Shaping a nanobody against the ribonuclease VapC

The target is VapC, a ribonuclease from Nitrospirillum amazonense. The site in question is a largely helical surface where aromatic and aliphatic side chains lie among glutamines and short stretches of loop.

Target sequence: MLTARRLYVDANIIIYFFKAGGVLQQKAIEAFSYAQANRIPLITSELTVAECLFGPHKAGNQALVEGYRQLFHELGIFQLVPIKLQTIEAAARLGAHHQIKLMDALHVATAIEAGCDSLLTNDLKIRAGVDVQIIQFSGL

Starting nanobody: QVQLQESGGGLVQAGGSLRLSCAVSGIPLVLNVMYWYRQAPGKQRELVAIIDISSNTEYADSAKGRFTISRDNTKNTVYLQMDNLKPEDTAVYYCNAQLLITHYWGQGTQVTVSS

The predicted pose of the binder on its target:
């Protein structure tokens, strides 16, 4: 079902993957398994790491913190892209032009810089112009 | 790096019980479907039990009613409780962790059931 060649994954989809049970977790597992089986690189950014870790740190949930760290640093499921000043500046231009939130613009700019043709999200308001296809998680 | 270490095997009389453990490191156990397999000398490896991410369990017919798979995500450990053991349960028992499409194997633990 995914037609991507390099897929950028936003934080909410990764958070769904970690949640026990439920339809959202199963859909995330299926999407990531499909990507692995078809050798579609799963790409995300250093911003995503912060987004995933913030809640667990606020809650003092060290087991969940360690789980996300293993996911991002040890398992090789996702390729992490560093956030460069050039990317930050591109995000400011893109966000202003498309009238999207700066955090969304940072993800889109990072996806473009990493050569992703697609961005998987559950955010209905995210836009990327013609450079990256937005794939809605709800439509999977 | 991902490592699975089985323990708890040994020699037991028929009718006895053993509890096998599989300690998992380098991977968050909560994301895994976990399996126990066994292989007797001269036979093919066969599935014994499955516990999925939601803790639903499935058993081979030969294990139903006698074996119980369980998991403790806080200890990153999976267990196989084996009751009413029979000589035909003699085998090397392996745990297997599945994350997405990738499988990781332990080295196995020997279970021997004497008459």
């Amino acid at each position: 079902m995914l037609t991507a060649r390099r897929l950028y994954v936003d934080a909410n989809i990764i958070i769904y993957f970690f949640k026990a049970g439920g339809v959202l977790q199963q859909k995330a597992i299926e999407a990531f398994s499909y990507a692995q089986a078809n050798r579609i690189p799963l790409i995300t950014s250093e911003l995503t790491v912060a987004e995933c870790l913030f809640g667990p740190h606020k809650a003092g949930n060290q087991a969940l913190v360690e789980g996300y760290r293993q996911l991002f640093h040890e398992l090789g499921i996702f390729q992490l892209v560093p956030i460069k000043l050039q990317t930050i500046e591109a995000a400011a231009r893109l966000g202003a032009h498309h009238q999207i939130k700066l955090m969304d613009a940072l993800h889109v700019a990072t996806a473009i810089e990493a050569g992703c043709d697609s961005l998987l999200t559950n955010d209905l308001k995210i836009r990327a112009g013609v450079d990256v296809q937005i794939i809605q998680f709800s439509g999977l | 790096q991902v490592q699975l270490q089985e323990s708890g095997g040994g020699l037991v009389q028929a009718g006895g019980s053993l509890r096998l453990s599989c300690a998992v490191s380098g991977i968050p156990l909560v994301l895994n479907v976990m399996y126990w397999y066994r292989q007797a000398p001269g036979k093919q490896r066969e599935l014994v039990a499955i516990i999925d991410i939601s803790s639903n369990t499935e058993y081979a017919d030969s294990a139903k009613g006698r074996f119980t798979i369980s998991r403790d995500n806080t200890k990153n450990t999976v267990y196989l409780q084996m009751d009413n053991l029979k000589p035909e349960d003699t085998a090397v028992y392996y745990c297997n962790a599945q994350l997405l499409i990738t499988h990781y194997w332990g080295q196995g633990t020997q279970v021997t059931v004497s008459s």

Both chains are numbered sequentially, with no antibody numbering scheme. The nanobody's CDR1 loop sets I27, P28 and L31 against the target's F17, F18, G67, Q70 and L75. Its CDR3 loop lays L99, L100 and I101 along the target's F17, I29, F32, S33, Q36, A37, L75 and I77.

Every structure and outcome here is a computer prediction, not a laboratory finding. Each step makes replacements in the reference, the best nanobody so far, and is judged against it.

Step 1. In simulations of the complex, P28→I + I101→N binds far less favorably than the reference. The variant has no reliable placement on the target. In the reference, P28 meets the target's F18, G67, Q70 and L75, and I101 meets its S33, Q36 and A37. Losing either the rigid ring or the hydrophobic side chain could be responsible.

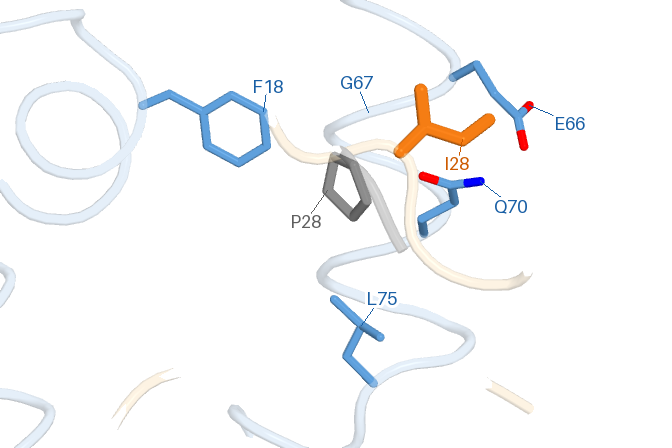
P28→I, overlaid on the earlier pose near F18, G67, Q70 and L75, with the old side chain gray, the new one orange and target residues blue. Only one of the repeated predictions is pictured each time, with dashes for its possible hydrogen bonds; some don't hold up in repeat predictions, and the text doesn't count them.

Step 2. For V30→I, the predicted binding verdict is neutral. This CDR1 valine has no steady partner, while the longer isoleucine reaches the target's F18. The added contact brings no clear benefit, so valine stays.

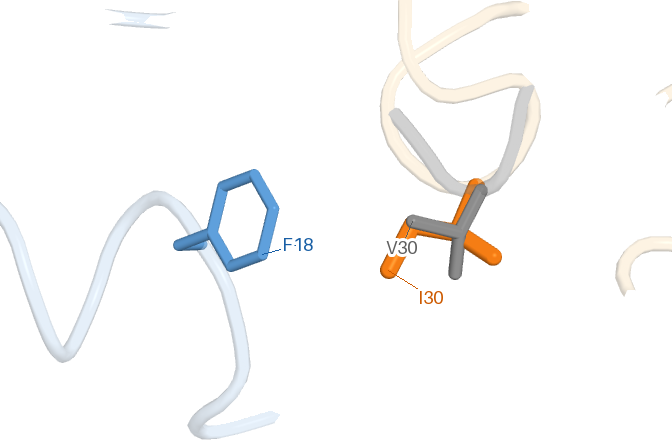
V30→I beside the target's F18.

Step 3. I53→S is predicted to boost binding. In CDR2, isoleucine only grazes the target's Q25 and I29, and serine brushes those along with A20, G21 and Q26. Meanwhile, the nanobody's V30 gains contact with the target's A20 and a backbone hydrogen bond to its Q25. A smaller, polar residue may let the neighboring loop settle closer. This becomes the reference.

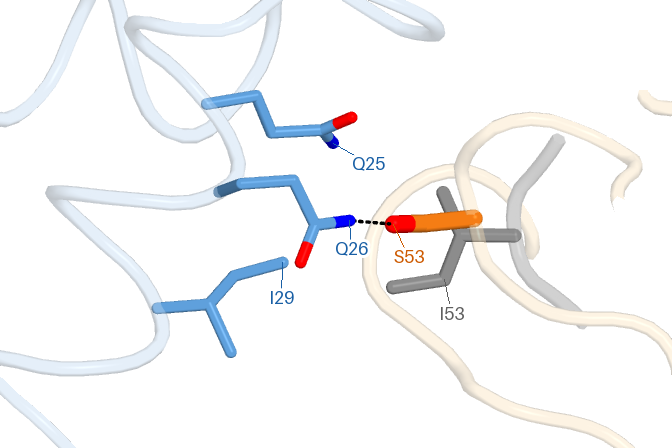
I53→S near the target's Q25, Q26 and I29.

Step 4. The modelled L100→A variant binds much less favorably, and its position on the target becomes uncertain. The CDR3 leucine nestles among the target's F17, I29, F32, Q36 and I77. Alanine's methyl group is probably too short to fill this mostly hydrophobic hollow.

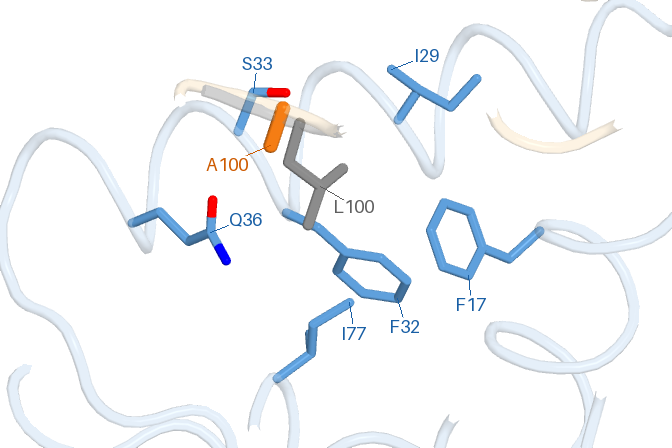
L100→A, overlaid on the earlier pose among the target's F17, I29, F32, Q36 and I77.

Step 5. With P28→E, the computed verdict is unfavorable. Glutamate makes a backbone hydrogen bond to the target's Q70 but gives up proline's contacts with F18 and G67. The nanobody's V30 also loses the target's A20 and Q25, and its L31 loses F17. A flexible, charged residue seems to unsettle much of CDR1.

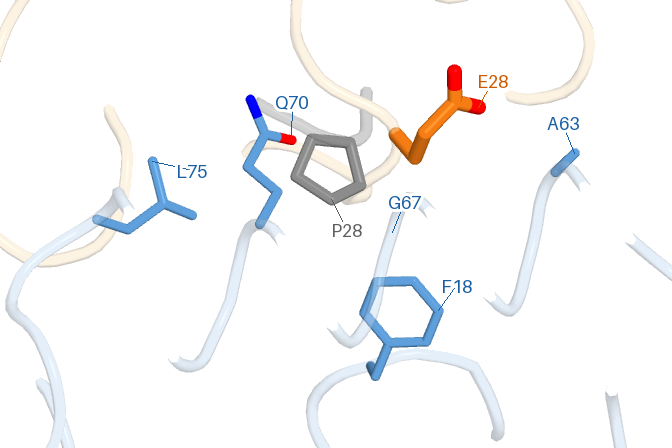
P28→E near the target's F18, G67 and Q70.

Step 6. I27→T + V30→I is expected to strengthen binding. Threonine keeps isoleucine's contact with the target's L75. Position 30 trades the target's A20 for F18 and holds its backbone hydrogen bond to Q25. V30→I was neutral alone, but that was before S53, so neither replacement can take sole credit. Both enter the reference.

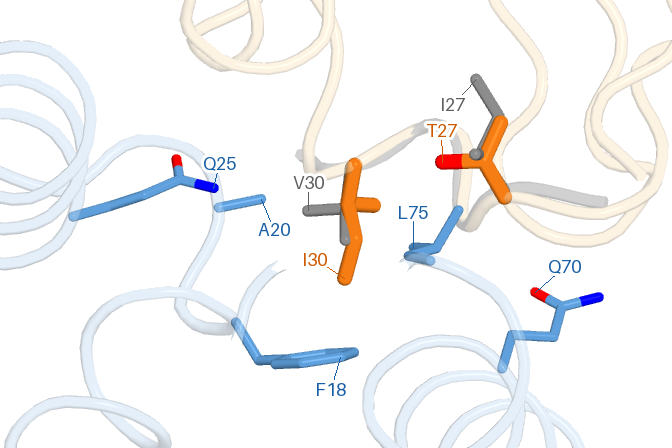
I27→T + V30→I with the target's F18, A20, Q25 and L75.

Step 7. In simulation, T27→Y binds far less favorably than the reference. Tyrosine still reaches the target's L75 and adds a backbone hydrogen bond to Q70. However, the nanobody's P28 loses contact with that glutamine, and its I30 loses the bond to the target's Q25. The large ring may push the loop out of place.

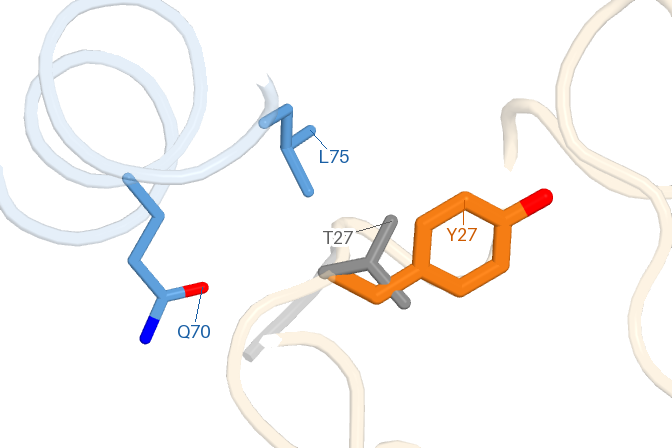
T27→Y beside the target's Q70 and L75.

Step 8. For T27→H + L100→P, the predicted verdict is strongly unfavorable. No dependable arrangement of the complex emerges. Histidine puts a ring where threonine met the target's L75, while proline constrains CDR3 and lacks leucine's reach toward the target's F17 and F32. Either could do the damage.

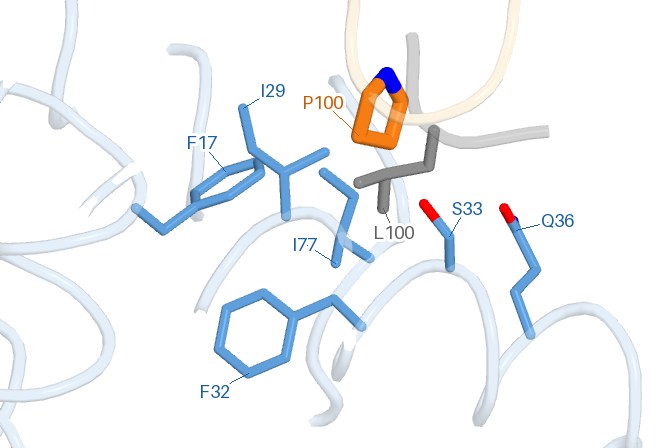
L100→P with the target's F17, I29, F32 and I77.

Step 9. L100→M is predicted to compromise binding. Methionine keeps the target's F17, F32, Q36 and I77 but exchanges I29 for S33, and the nanobody's T102 gains a hydrogen bond to the target's Q36. Hydrophobicity alone seems insufficient: branched leucine probably fits the hollow better than a flexible, straight chain.

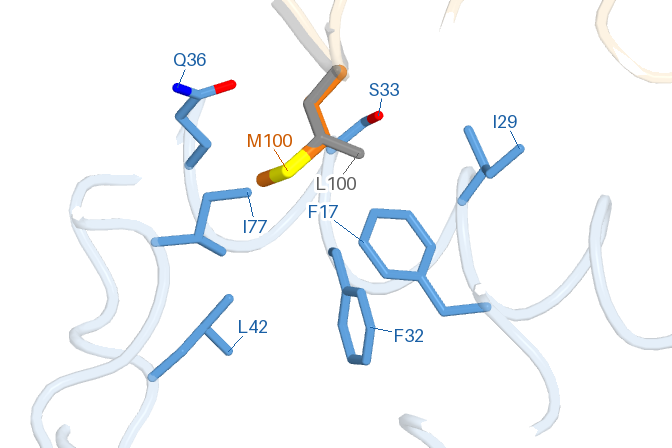
L100→M among the target's F17, I29, F32, S33, Q36 and I77.

Step 10. The modelled I30→V + L100→Y variant binds much less favorably. The whole nanobody shifts. Tyrosine retains the target's F17 and I29 and hydrogen-bonds to S33, but leaves F32, Q36 and I77. Valine keeps the target's F18 and meets A63 and L64, losing the Q25 bond. CDR1 finds new contacts at the target's G67 and Q70, while T27, P28 and L31 let go of its L75, F18 and F17, respectively. An oversized tyrosine is a plausible cause, though it is not tested alone.

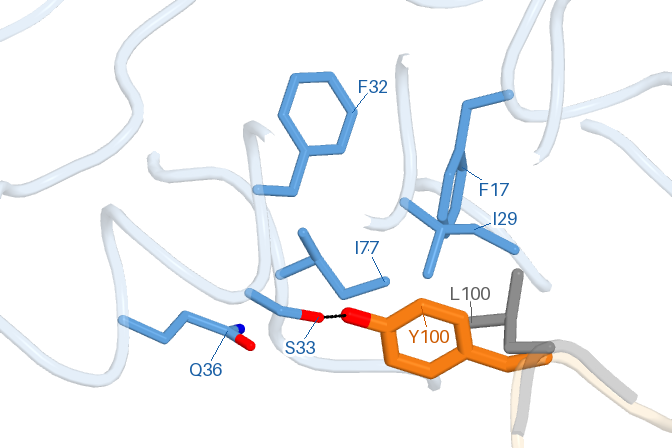
L100→Y near the target's F17, I29, F32 and S33, with the old binder overlaid on the new pose.

Step 11. For S54→G, the computed verdict is favorable. This CDR2 serine skims the target's G21 and G22, and glycine skims only G21. These faint contacts do not explain the gain, though glycine may give the loop more room or freedom to turn. G54 joins the reference.

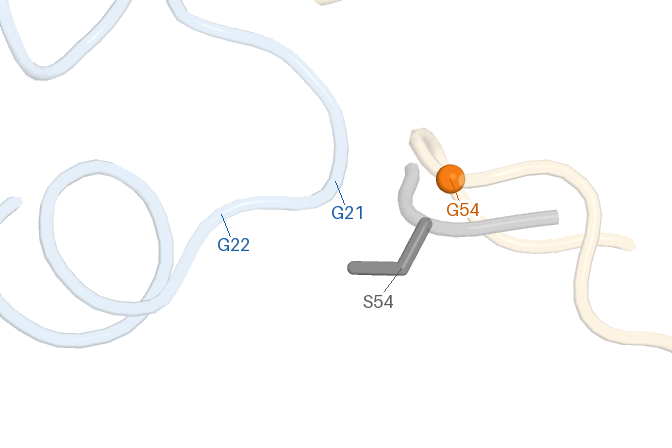
S54→G beside the target's G21 and G22.

Step 12. G26→H + G54→L is expected to weaken binding sharply. Both glycines lie at the fringe of the interface. Histidine now hydrogen-bonds to the target's E74, and leucine presses against its G21. Yet two contacts present in the current reference disappear: I30 against the target's A20, and the hydrogen bond from S53 to the target's Q25. Added bulk at either edge may disturb the fit.

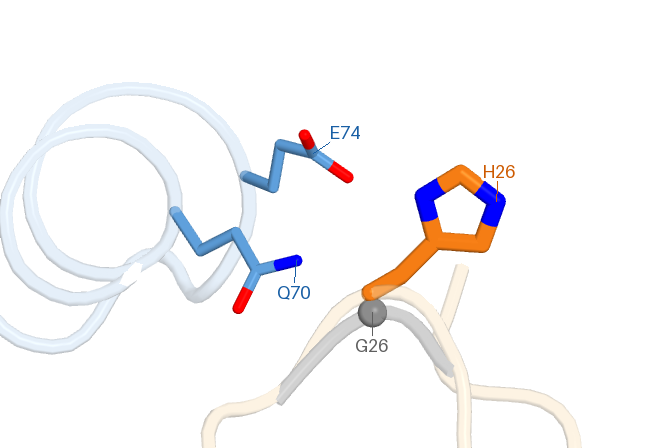
G26→H near the target's Q70 and E74.

Step 13. In simulation, P28→F binds far less favorably than the reference. Phenylalanine touches the target's F18, G67 and Q70, just as proline does. The losses come elsewhere: T27 parts from the target's L75, I30 from its F18 and S53 from its Q25. Proline's compact shape and fixed backbone probably help position the surrounding residues.

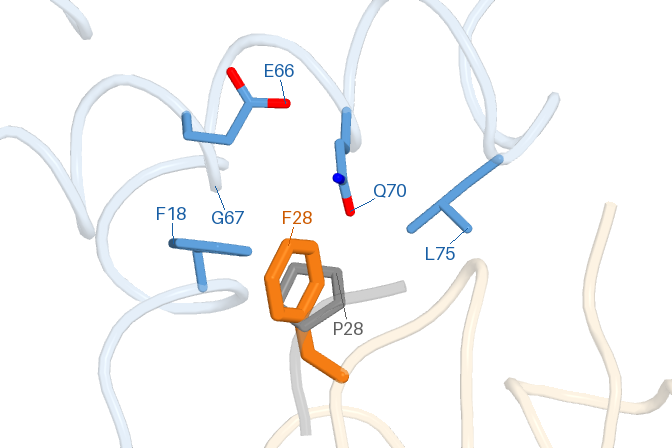
P28→F among the target's F18, G67, Q70 and L75.

Step 14. With I30→V + L99→P, the predicted verdict is strongly unfavorable. Valine preserves isoleucine's contacts with the target's F18, A20 and Q25. In CDR3, leucine rests against the target's L75 and I77, whereas proline only grazes F17 and L75. A new backbone hydrogen bond between the nanobody's Q1 and the target's E74 does not compensate. The contacts point toward position 99, without isolating it.

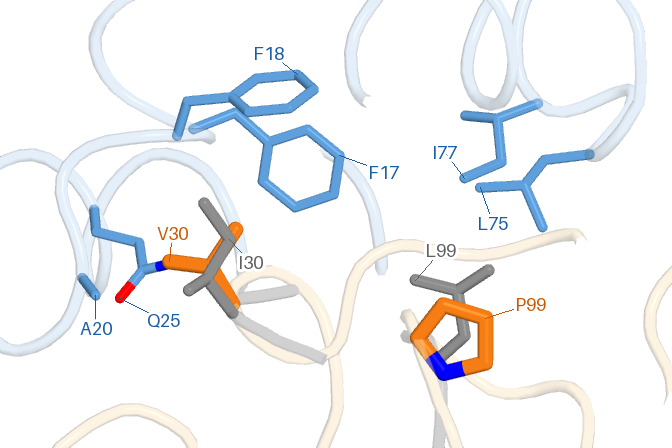
I30→V + L99→P with the target's F17, F18, A20, Q25, L75 and I77.

Step 15. I30→L appears neutral for predicted binding. Leucine loses the target's A20 but keeps F18 and the backbone hydrogen bond to Q25. This position seems to tolerate similar aliphatic shapes, and isoleucine stays.

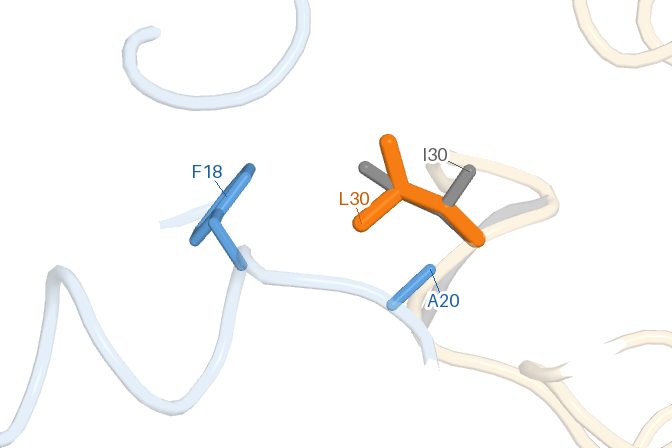
I30→L beside the target's F18 and A20.

Step 16. The modelled S53→H + I101→L variant binds much less favorably. Histidine leans on the target's Q25 and I29 in place of serine's hydrogen bond to Q25. Leucine keeps isoleucine's contacts with the target's S33, Q36 and A37, including the backbone bond to Q36. Bulk at 53 is the likelier culprit, in line with step 3, but leucine may contribute.

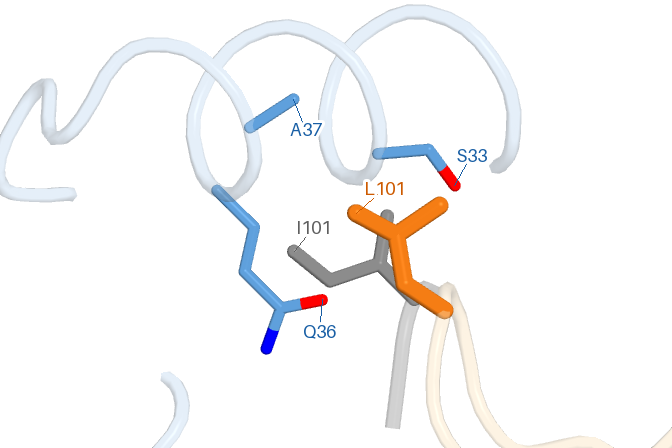
I101→L against the target's S33, Q36 and A37.

Step 17. For L31→S, the computed verdict is strongly unfavorable. This CDR1 leucine covers the target's F17 and F18. Serine still touches F17 and hydrogen-bonds to its backbone, but F18 is lost, as is the contact between the nanobody's P28 and the target's Q70. A small hydroxyl is apparently a poor substitute for hydrocarbon against these aromatic rings.

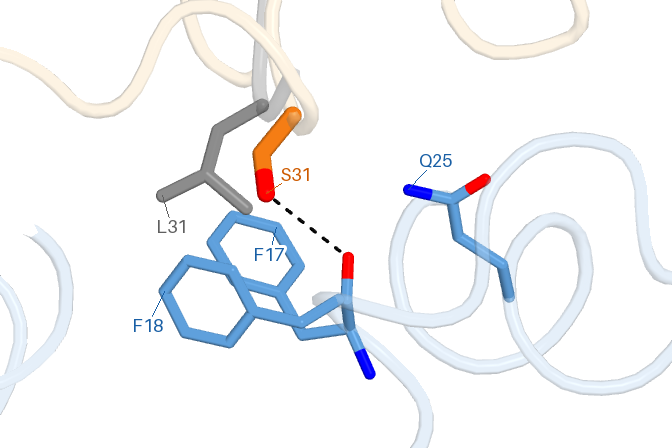
L31→S near the target's F17 and F18.

Step 18. G26→N + P28→F is predicted to compromise binding severely. Asparagine, like glycine, only skirts the target's Q70, E74 and L75. Phenylalanine keeps the target's F18 and G67 but loses Q70, while T27 comes away from the target's L75 and I30 from its F18 and A20. P28→F alone causes a large predicted loss in step 13, so asparagine need not be to blame.

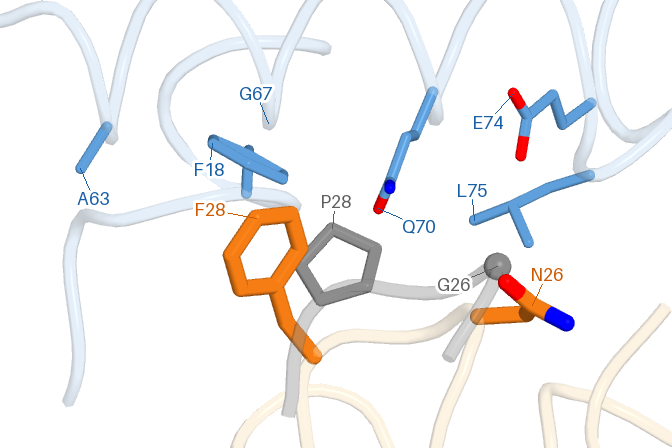
G26→N + P28→F with the target's F18, G67, Q70, E74 and L75.

The best design overall is the one from step 11, carrying I27→T + V30→I + I53→S + S54→G. It has a confidently modelled interface and is predicted to bind far better than the starting nanobody.

Final nanobody: QVQLQESGGGLVQAGGSLRLSCAVSGTPLILNVMYWYRQAPGKQRELVAIIDSGSNTEYADSAKGRFTISRDNTKNTVYLQMDNLKPEDTAVYYCNAQLLITHYWGQGTQVTVSS

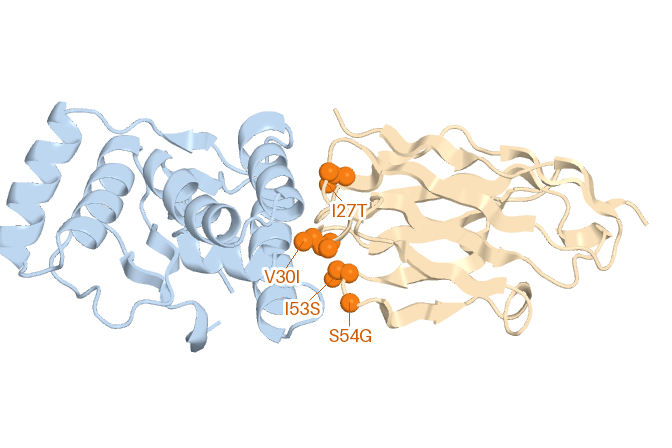
The final complex, with the target pale blue, the binder pale orange and the side chains that differ from the start as orange spheres.

So what does VapC want? The predictions favor aliphatic side chains of the right shape on its hydrophobic surface. In CDR3, that means leucine at 100, in the hollow around the target's F17, I29, F32 and I77, where alanine and methionine both fall short. L99 against the target's L75 and I77, and I101 along its S33, Q36 and A37, complete this grip, though neither is tested alone.

In CDR1, the predictions favor proline at 28 and leucine at 31, both against the target's F18. Position 27 suits threonine rather than bulky tyrosine beside the target's L75. Position 30 accepts isoleucine or leucine, with its backbone bonded to the target's Q25. In CDR2, small residues are preferred: serine at 53, which also hydrogen-bonds to that glutamine, and glycine at 54.

The models argue against large rings at 27 or 28, charge at 28 and shrinking the leucines at 31 or 100. Variants with proline at 99 or 100, or added bulk in CDR2, also fare badly, although always alongside another replacement. Above all, avoid trading a well-seated hydrophobic contact for a new hydrogen bond, an exchange that repeatedly comes with weaker predicted binding.